# Tuning a minibinder against TonB

The starting design is an 89-residue minibinder that lies along an exposed strand of its target, the energy transducer TonB from Gemmatimonas sp.

Target sequence: MPDERPQMLNDDLPFRYPVAMYQRKVQGNVILRLFVDADGRVVPDSIRIAEPSGHAALDSAALAGASQLRFRPARLRGTPMAVVLRYPVHFRHPQGAPLPADSL

Starting binder: SNLIPLPGGWVYDPKNHVKARISSVELVTPENFGELSDVEGLVVEKMVENYFAEVEANGGKADPEVYKIPKKLKKLVKKWLKKLKKRLQ

The two are predicted to dock like this:
Amino acid sequence: MPDERPQMLNDDLPFRYPVAMYQRKVQGNVILRLFVDADGRVVPDSIRIAEPSGHAALDSAALAGASQLRFRPARLRGTPMAVVLRYPVHFRHPQGAPLPADSL
Amino acid sequence: SNLIPLPGGWVYDPKNHVKARISSVELVTPENFGELSDVEGLVVEKMVENYFAEVEANGGKADPEVYKIPKKLKKLVKKWLKKLKKRLQ
């Protein structure tokens, strides 16, 4: 098992709220599963939806952005290692209704 | 960074109206990846990379229970090892 978890390096999240969903204030939670290799890169063919949001547009937006994530890779005693992540992506409109557990 | 840290390990992007985090981390092994049929080659590739990384980190040893290869994947492992040997030459 690695002794250092991956750390995301992006300055912005690479997910774009779909315009139609944003205008309708539709919110949702997508959980991705993806490989981060020993170079800290997402393996594009590994990207899967582990838990869909219930809105295809939000799910597609999460999939489309996932390959742009960059990480400091997981390590074992300084040596980089590949891992599988579960990676929740939550779309939250500034004026949308609160969802349960969001305030925690 | 333009991201705002939130409790629970979340980062919030106020420009894009989205938050995200890492909720779990697991080693890449065939047993930990439930859908192998469309990703078997990727699983084998990453598992072999992890094997060599662990050998390097532990002075020549890796946990044999983590790197057990199911019989159905042995052909893929052989193909990947040939490919790796070419790249190292």

All structures and changes in binding described here are computed, with nothing measured in the lab.

Binder residues 17 to 26, covering strands 3 and 4 and the loop between them, pair backbone to backbone with the target between V84 and R92. Along this seam, binder V18 and A20 meet target L13 and nearby aromatic rings, while binder I22 nestles among target P6, F71, L85 and Y87. The binder's N-terminus reaches target D11 and D12, and its helix 1 lies across target F35, M81 and A82. Each round alters the best design so far, called the template, and is compared with it.

## Round 1: N2S+F33L

With N2S+F33L, both in binder loops, predicted affinity stays about level. Serine still hydrogen-bonds to the backbone of target D11 but drops the bond to D12, and leucine gives up the phenylalanine's contact with target F35. A new salt bridge between binder E35 and target R33 may offset these losses. The template is unchanged.

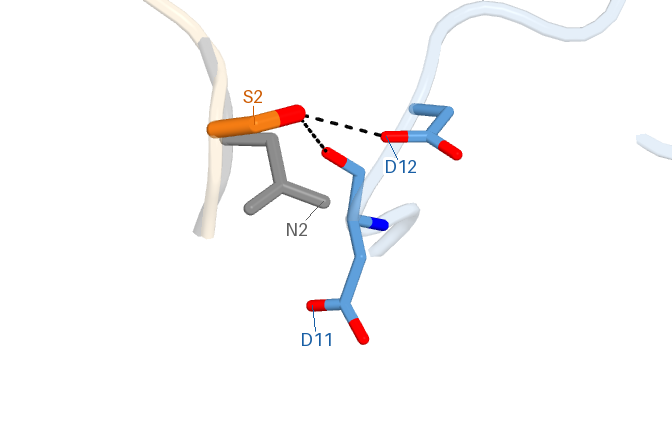
N2S beside target D11 and D12, with the old side chain in gray, the new one in orange and target residues in blue. The close-ups each come from a single predicted structure, whose polar contacts are dashed; the text follows the consensus of the predictions, so the two can differ.

## Round 2: W10Y+D38W

W10Y in strand 2 and D38W in helix 1 leave predicted affinity much as it was. The smaller tyrosine loses touch with target P88 but adds a hydrogen bond to target H90. At position 38, a salt bridge to target R48 gives way to a tryptophan resting against target S46 and R48. Neither change is kept.

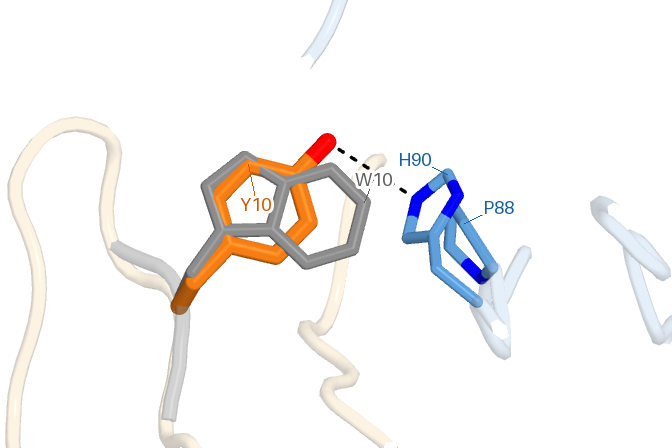
W10Y with target P88 and H90.

## Round 3: F33W

The loop change F33W raises predicted affinity. The phenylalanine touched target F35, yet the tryptophan has no lasting contact with the target. Instead, binder L36 takes over at F35, binder L27 meets target M81, and binder V28 forms a backbone hydrogen bond with target A82, while helix 1 lets go of target L76 and R77. The benefit seems indirect, perhaps because the larger ring resettles the loop and extends the backbone pairing. F33W enters the template.

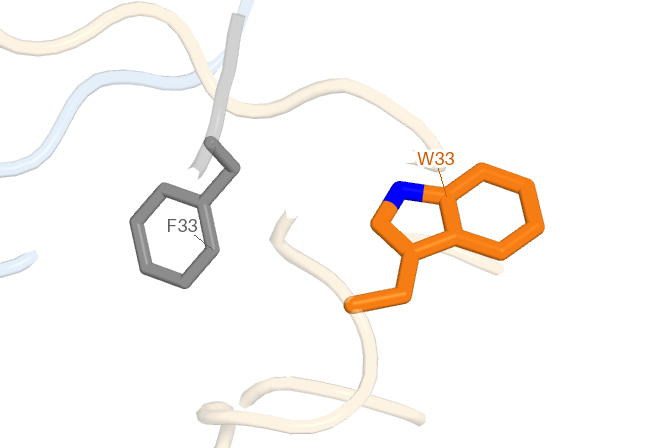
F33W, with the old binder laid onto the new pose and no target residue near enough to draw.

## Round 4: V44I+E65G

After V44I in helix 1 and E65G in helix 2, predicted affinity falls. Binder V44 only grazed target F35, as E65 did target L76 and R77, and neither replacement holds a contact. The backbone bond from binder V28 to target A82 disappears. Glycine may loosen its helix, but the two changes cannot be separated, and both are dropped.

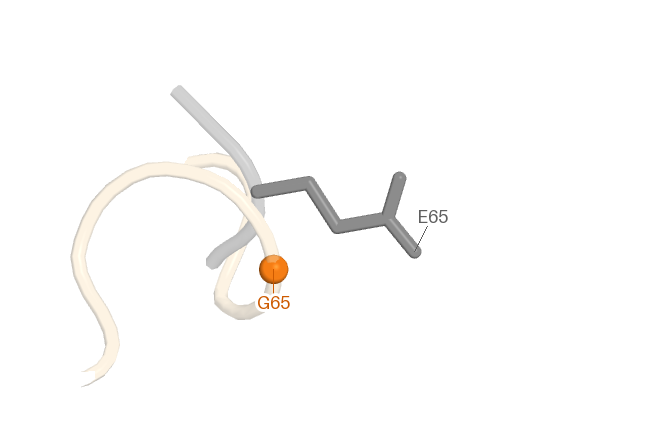
E65G, with the old binder overlaid on the new pose and no target residue within drawing range.

## Round 5: K19Y

K19Y, in strand 3, lowers predicted affinity. Tyrosine keeps the backbone bond to target H90 and leans on target R92, where lysine had placed like charges close together. That looks favorable locally, but binder A20 loses target V89, and binder V28 loses its bond to target A82. The ring may disturb the fit of the paired strands. The template retains K19.

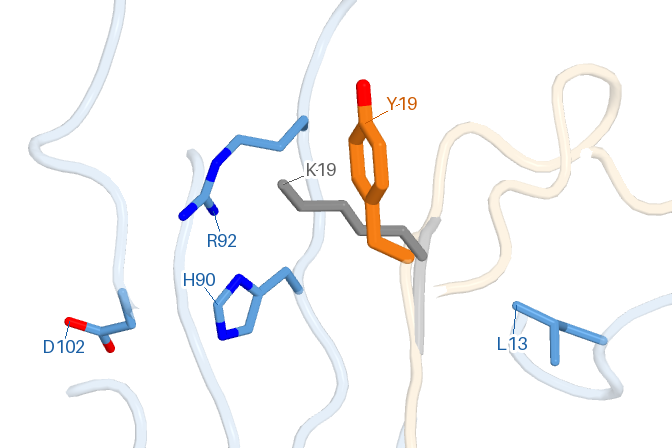
K19Y among target L13, H90, R92 and D102.

## Round 6: D13N+K19L

Pairing D13N in strand 2 with K19L makes predicted affinity fall sharply. Each removes a like-charge pairing: asparagine now hydrogen-bonds to target D12, and leucine rests on target H90 and R92. However, binder residues 13 and 16 both lose hydrogen bonds to the backbone of target L13, and binder N16 leaves target R16. This network may matter more than the relief of repulsion, though neither change is tested alone. Both are discarded.

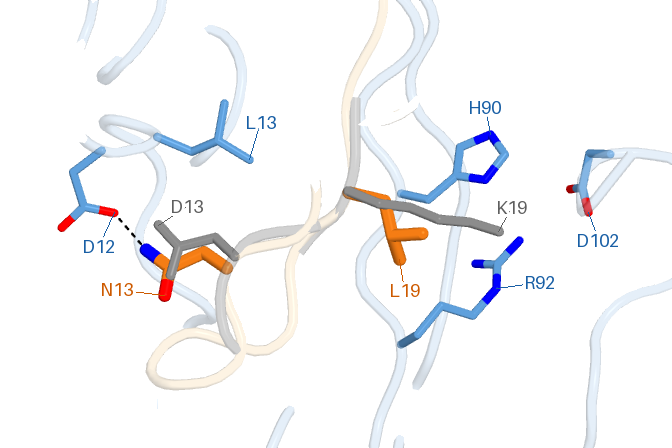
D13N+K19L with target D12, L13, H90, R92 and D102.

## Round 7: S24A+V25I

With S24A+V25I in strand 4, predicted affinity rises. Alanine keeps serine's backbone bond and contact with target R86. Isoleucine touches the same target residues as valine (P2, R5, P6, V83 and L85), and nearby binder L27 gains target L76. The extra methyl group plausibly fills this largely nonpolar patch better, although alanine may also contribute. Both changes join the template.

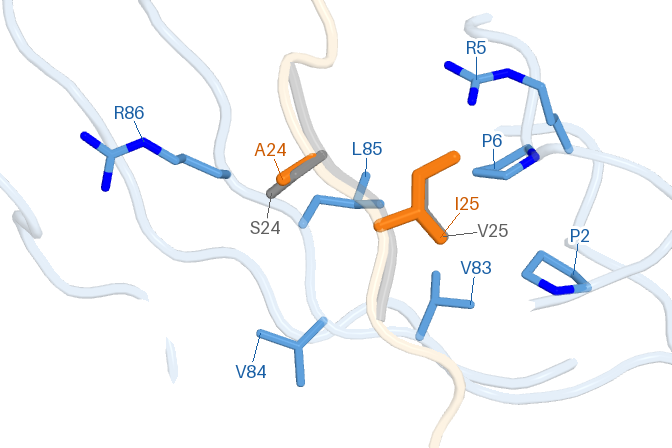
S24A+V25I against target P2, R5, P6 and V83 through R86.

## Round 8: K19Y+S23E

Combining K19Y with S23E in strand 4 brings predicted affinity down. In this template, binder K19 forms a salt bridge with target D102, which tyrosine trades for contact with target R92 and L104. Glutamate gains a salt bridge to target R86, but binder A20 again parts from target V89. The pair is not carried forward.

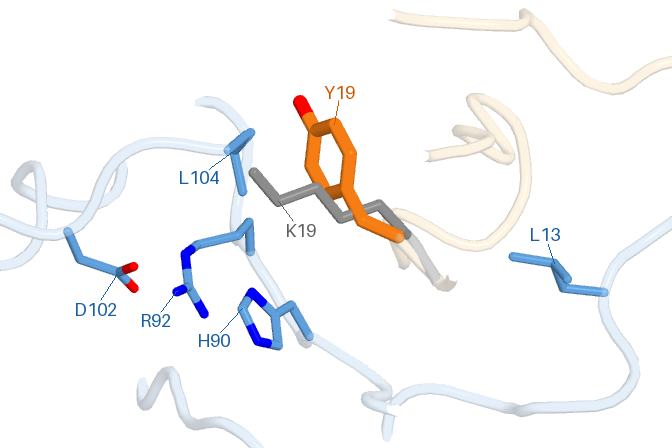
K19Y near target H90, R92, D102 and L104.

## Round 9: S23E

S23E alone leaves predicted affinity essentially unchanged. Serine's side-chain hydrogen bond to the backbone of target R86 is replaced by a salt bridge to the same arginine, apparently an even exchange. This points to K19Y as the cause of the fall in round 8. The template keeps S23.

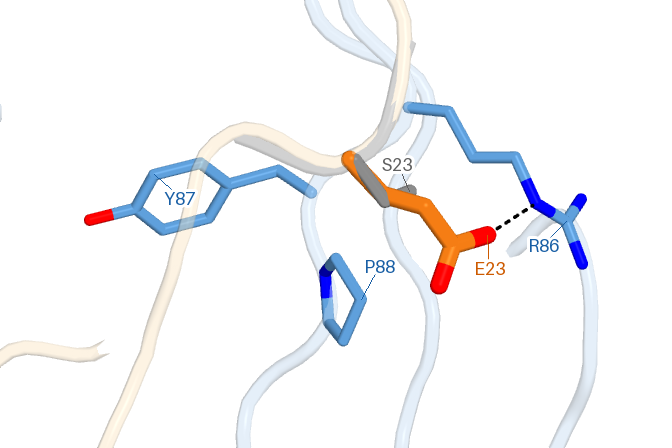
S23E beside target R86, Y87 and P88.

## Round 10: L27P

Predicted affinity falls with L27P in strand 4. Leucine spanned target P2, L76 and M81, whereas proline reaches only target M1. Binder E40 also loses its contacts with target F35 and S46. Proline's short reach and constrained backbone probably suit this strand poorly, and L27 stays.

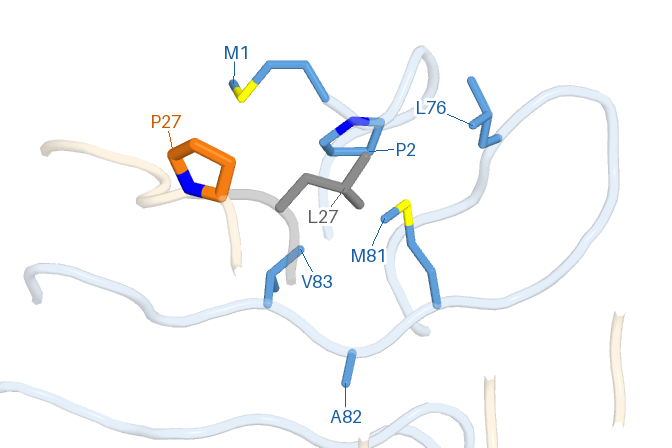
L27P with target M1, P2, L76 and M81 through V83.

## Round 11: K19R

K19R produces a large fall in predicted affinity. Arginine preserves lysine's interactions, including the salt bridge to target D102, and adds a hydrogen bond to target H90. Farther along, binder I25 and L27 lose target P2, but other contacts form, so the contacts do not readily explain a drop this large. The change is left out.

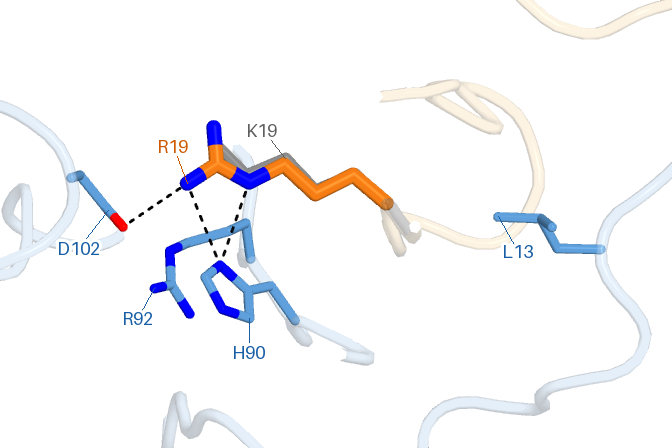
K19R among target L13, H90, R92 and D102.

## Round 12: K19Y+V43T

When K19Y comes with V43T in the binder's helix 1, predicted affinity falls. Tyrosine again forfeits the salt bridge to target D102, and binder A20 loses target V89. Threonine, similar in shape to valine but polar, does not hold valine's contact with target F35. Either change could contribute, and the template stands.

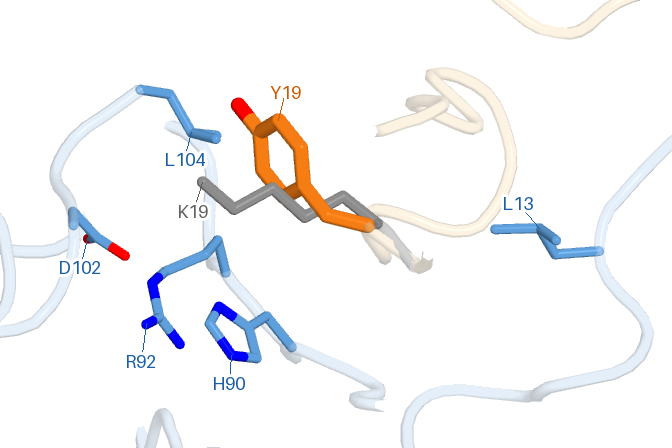
K19Y with target L13, H90, R92, D102 and L104.

## Round 13: H17G+I22T

H17G in strand 3 and I22T in the following loop send predicted affinity steeply down. Glycine keeps the backbone bond to target R92 but has no ring to lie against target Y17, Y22 and P94 or to hydrogen-bond with Y22. Threonine leaves the target's hydrophobic cluster of P6, F71, L85 and Y87 for target M8, and the binder shifts position. One or both original side chains likely anchor the pose, and both are retained.

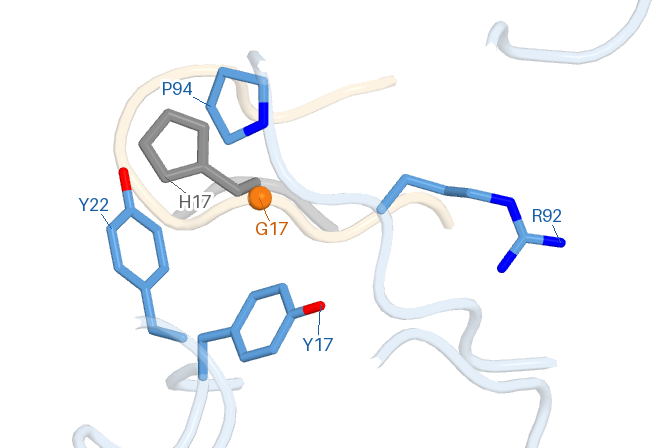
H17G beside target Y17, Y22, R92 and P94.

## Round 14: I25V+E40Q

The reversal I25V, together with E40Q in helix 1, lowers predicted affinity. Valine here no longer reaches target P2 and R5. Glutamate had a salt bridge to target R33, a hydrogen bond to target S46 and contact with target F35, none of which neutral glutamine maintains. Both losses are plausible causes, and neither change is adopted.

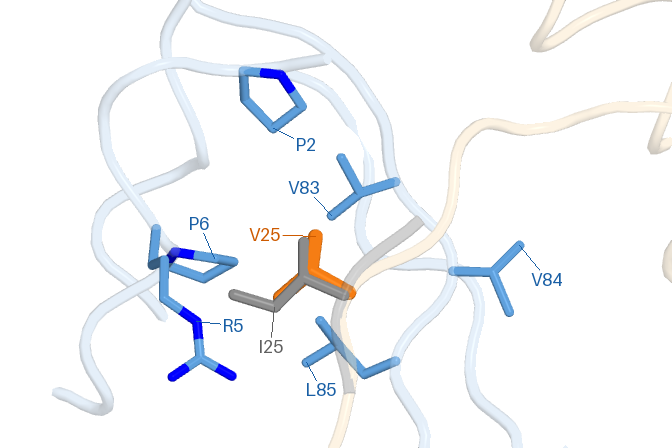
I25V against target P2, R5, P6 and V83 through L85.

## Round 15: N2R+A20M

With N2R near the N-terminus and A20M in strand 3, predicted affinity falls a long way. Arginine forms salt bridges with target D11 and D12 but loses the backbone bond to D11. Methionine touches target P88 in place of V89, the binder moves, and binder W10 comes away from P88. A long side chain may not fit where alanine sat, though N2R could share the blame. Both are set aside.

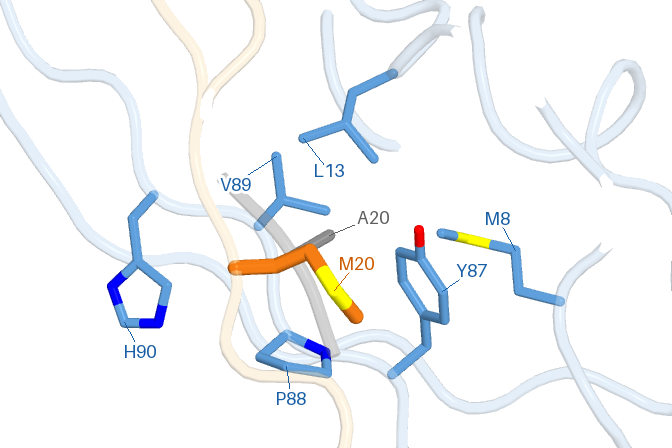
A20M among target M8, L13 and Y87 through H90.

## Round 16: K19Y+P70F

K19Y with P70F in helix 2 makes predicted affinity rise. Proline had no stable contact with the target, whereas phenylalanine lies against target T79 and M81, and nearby binder V66 gains target L76. Tyrosine behaves much as before, meeting target R92 and giving up D102. Since predicted affinity fell in every earlier round containing K19Y, P70F is the likelier source of the gain, perhaps by adding nonpolar surface and freeing the helix of a proline. It is never tested alone, however. Both changes are kept.

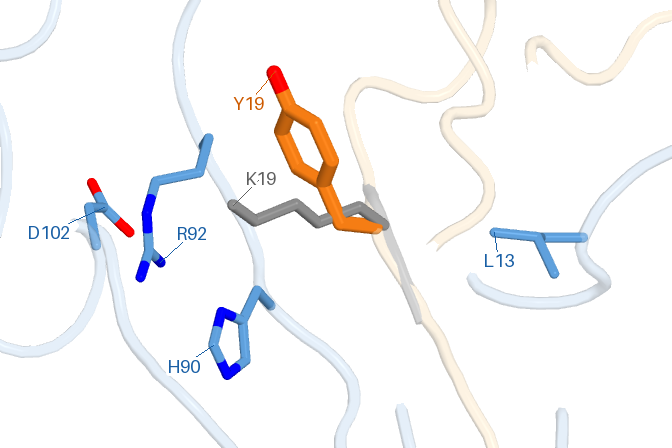
K19Y next to target L13, H90, R92 and D102.

## The resulting design and what TonB wants

The best design is that of round 16, which carries K19Y+S24A+V25I+F33W+P70F. Its predicted affinity is far above that of the start, and its interface is modelled with confidence.

Final binder: SNLIPLPGGWVYDPKNHVYARISAIELVTPENWGELSDVEGLVVEKMVENYFAEVEANGGKADPEVYKIFKKLKKLVKKWLKKLKKRLQ

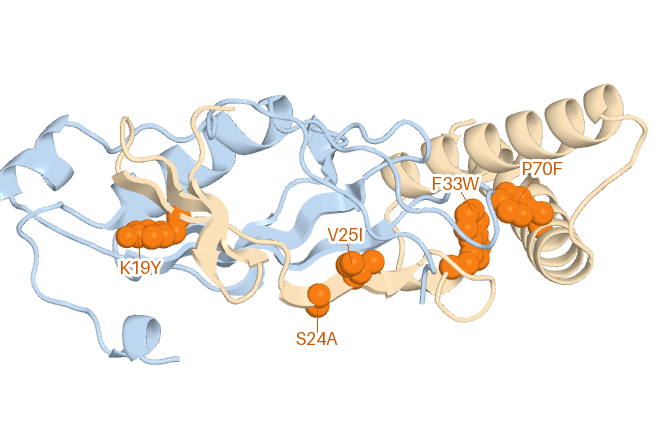
The whole final complex, with the target in pale blue, the binder in pale orange and side chains that differ from the start as orange spheres.

The predictions favor a binder that pairs its backbone with the target from A82 to R92 and lines that seam with well-fitted side chains. On the binder, these are histidine at 17 against the target's tyrosines, a small residue at 20, and aliphatic residues at 18, 22, 25 and 27. Beside the seam, the favored design places E40 by target R33, V43 on target F35 and an aromatic ring at 70 against target T79 and M81, while W33 seems to help indirectly. Many of these preferences rest on paired changes, and that at 18 on contacts alone.

Binder position 23 accepts serine or glutamate. Position 19 is less forgiving: lysine does better than tyrosine or arginine in single changes, and tyrosine accompanies a gain only alongside F70. The predictions argue against proline at 27 and, less directly, against stripping the side chain at 17, making 22 polar, enlarging 20 or neutralizing D13 and E40. They also give little reason to add a salt bridge or remove a repulsion at the cost of the hydrogen bonds and nonpolar fit along the paired strands.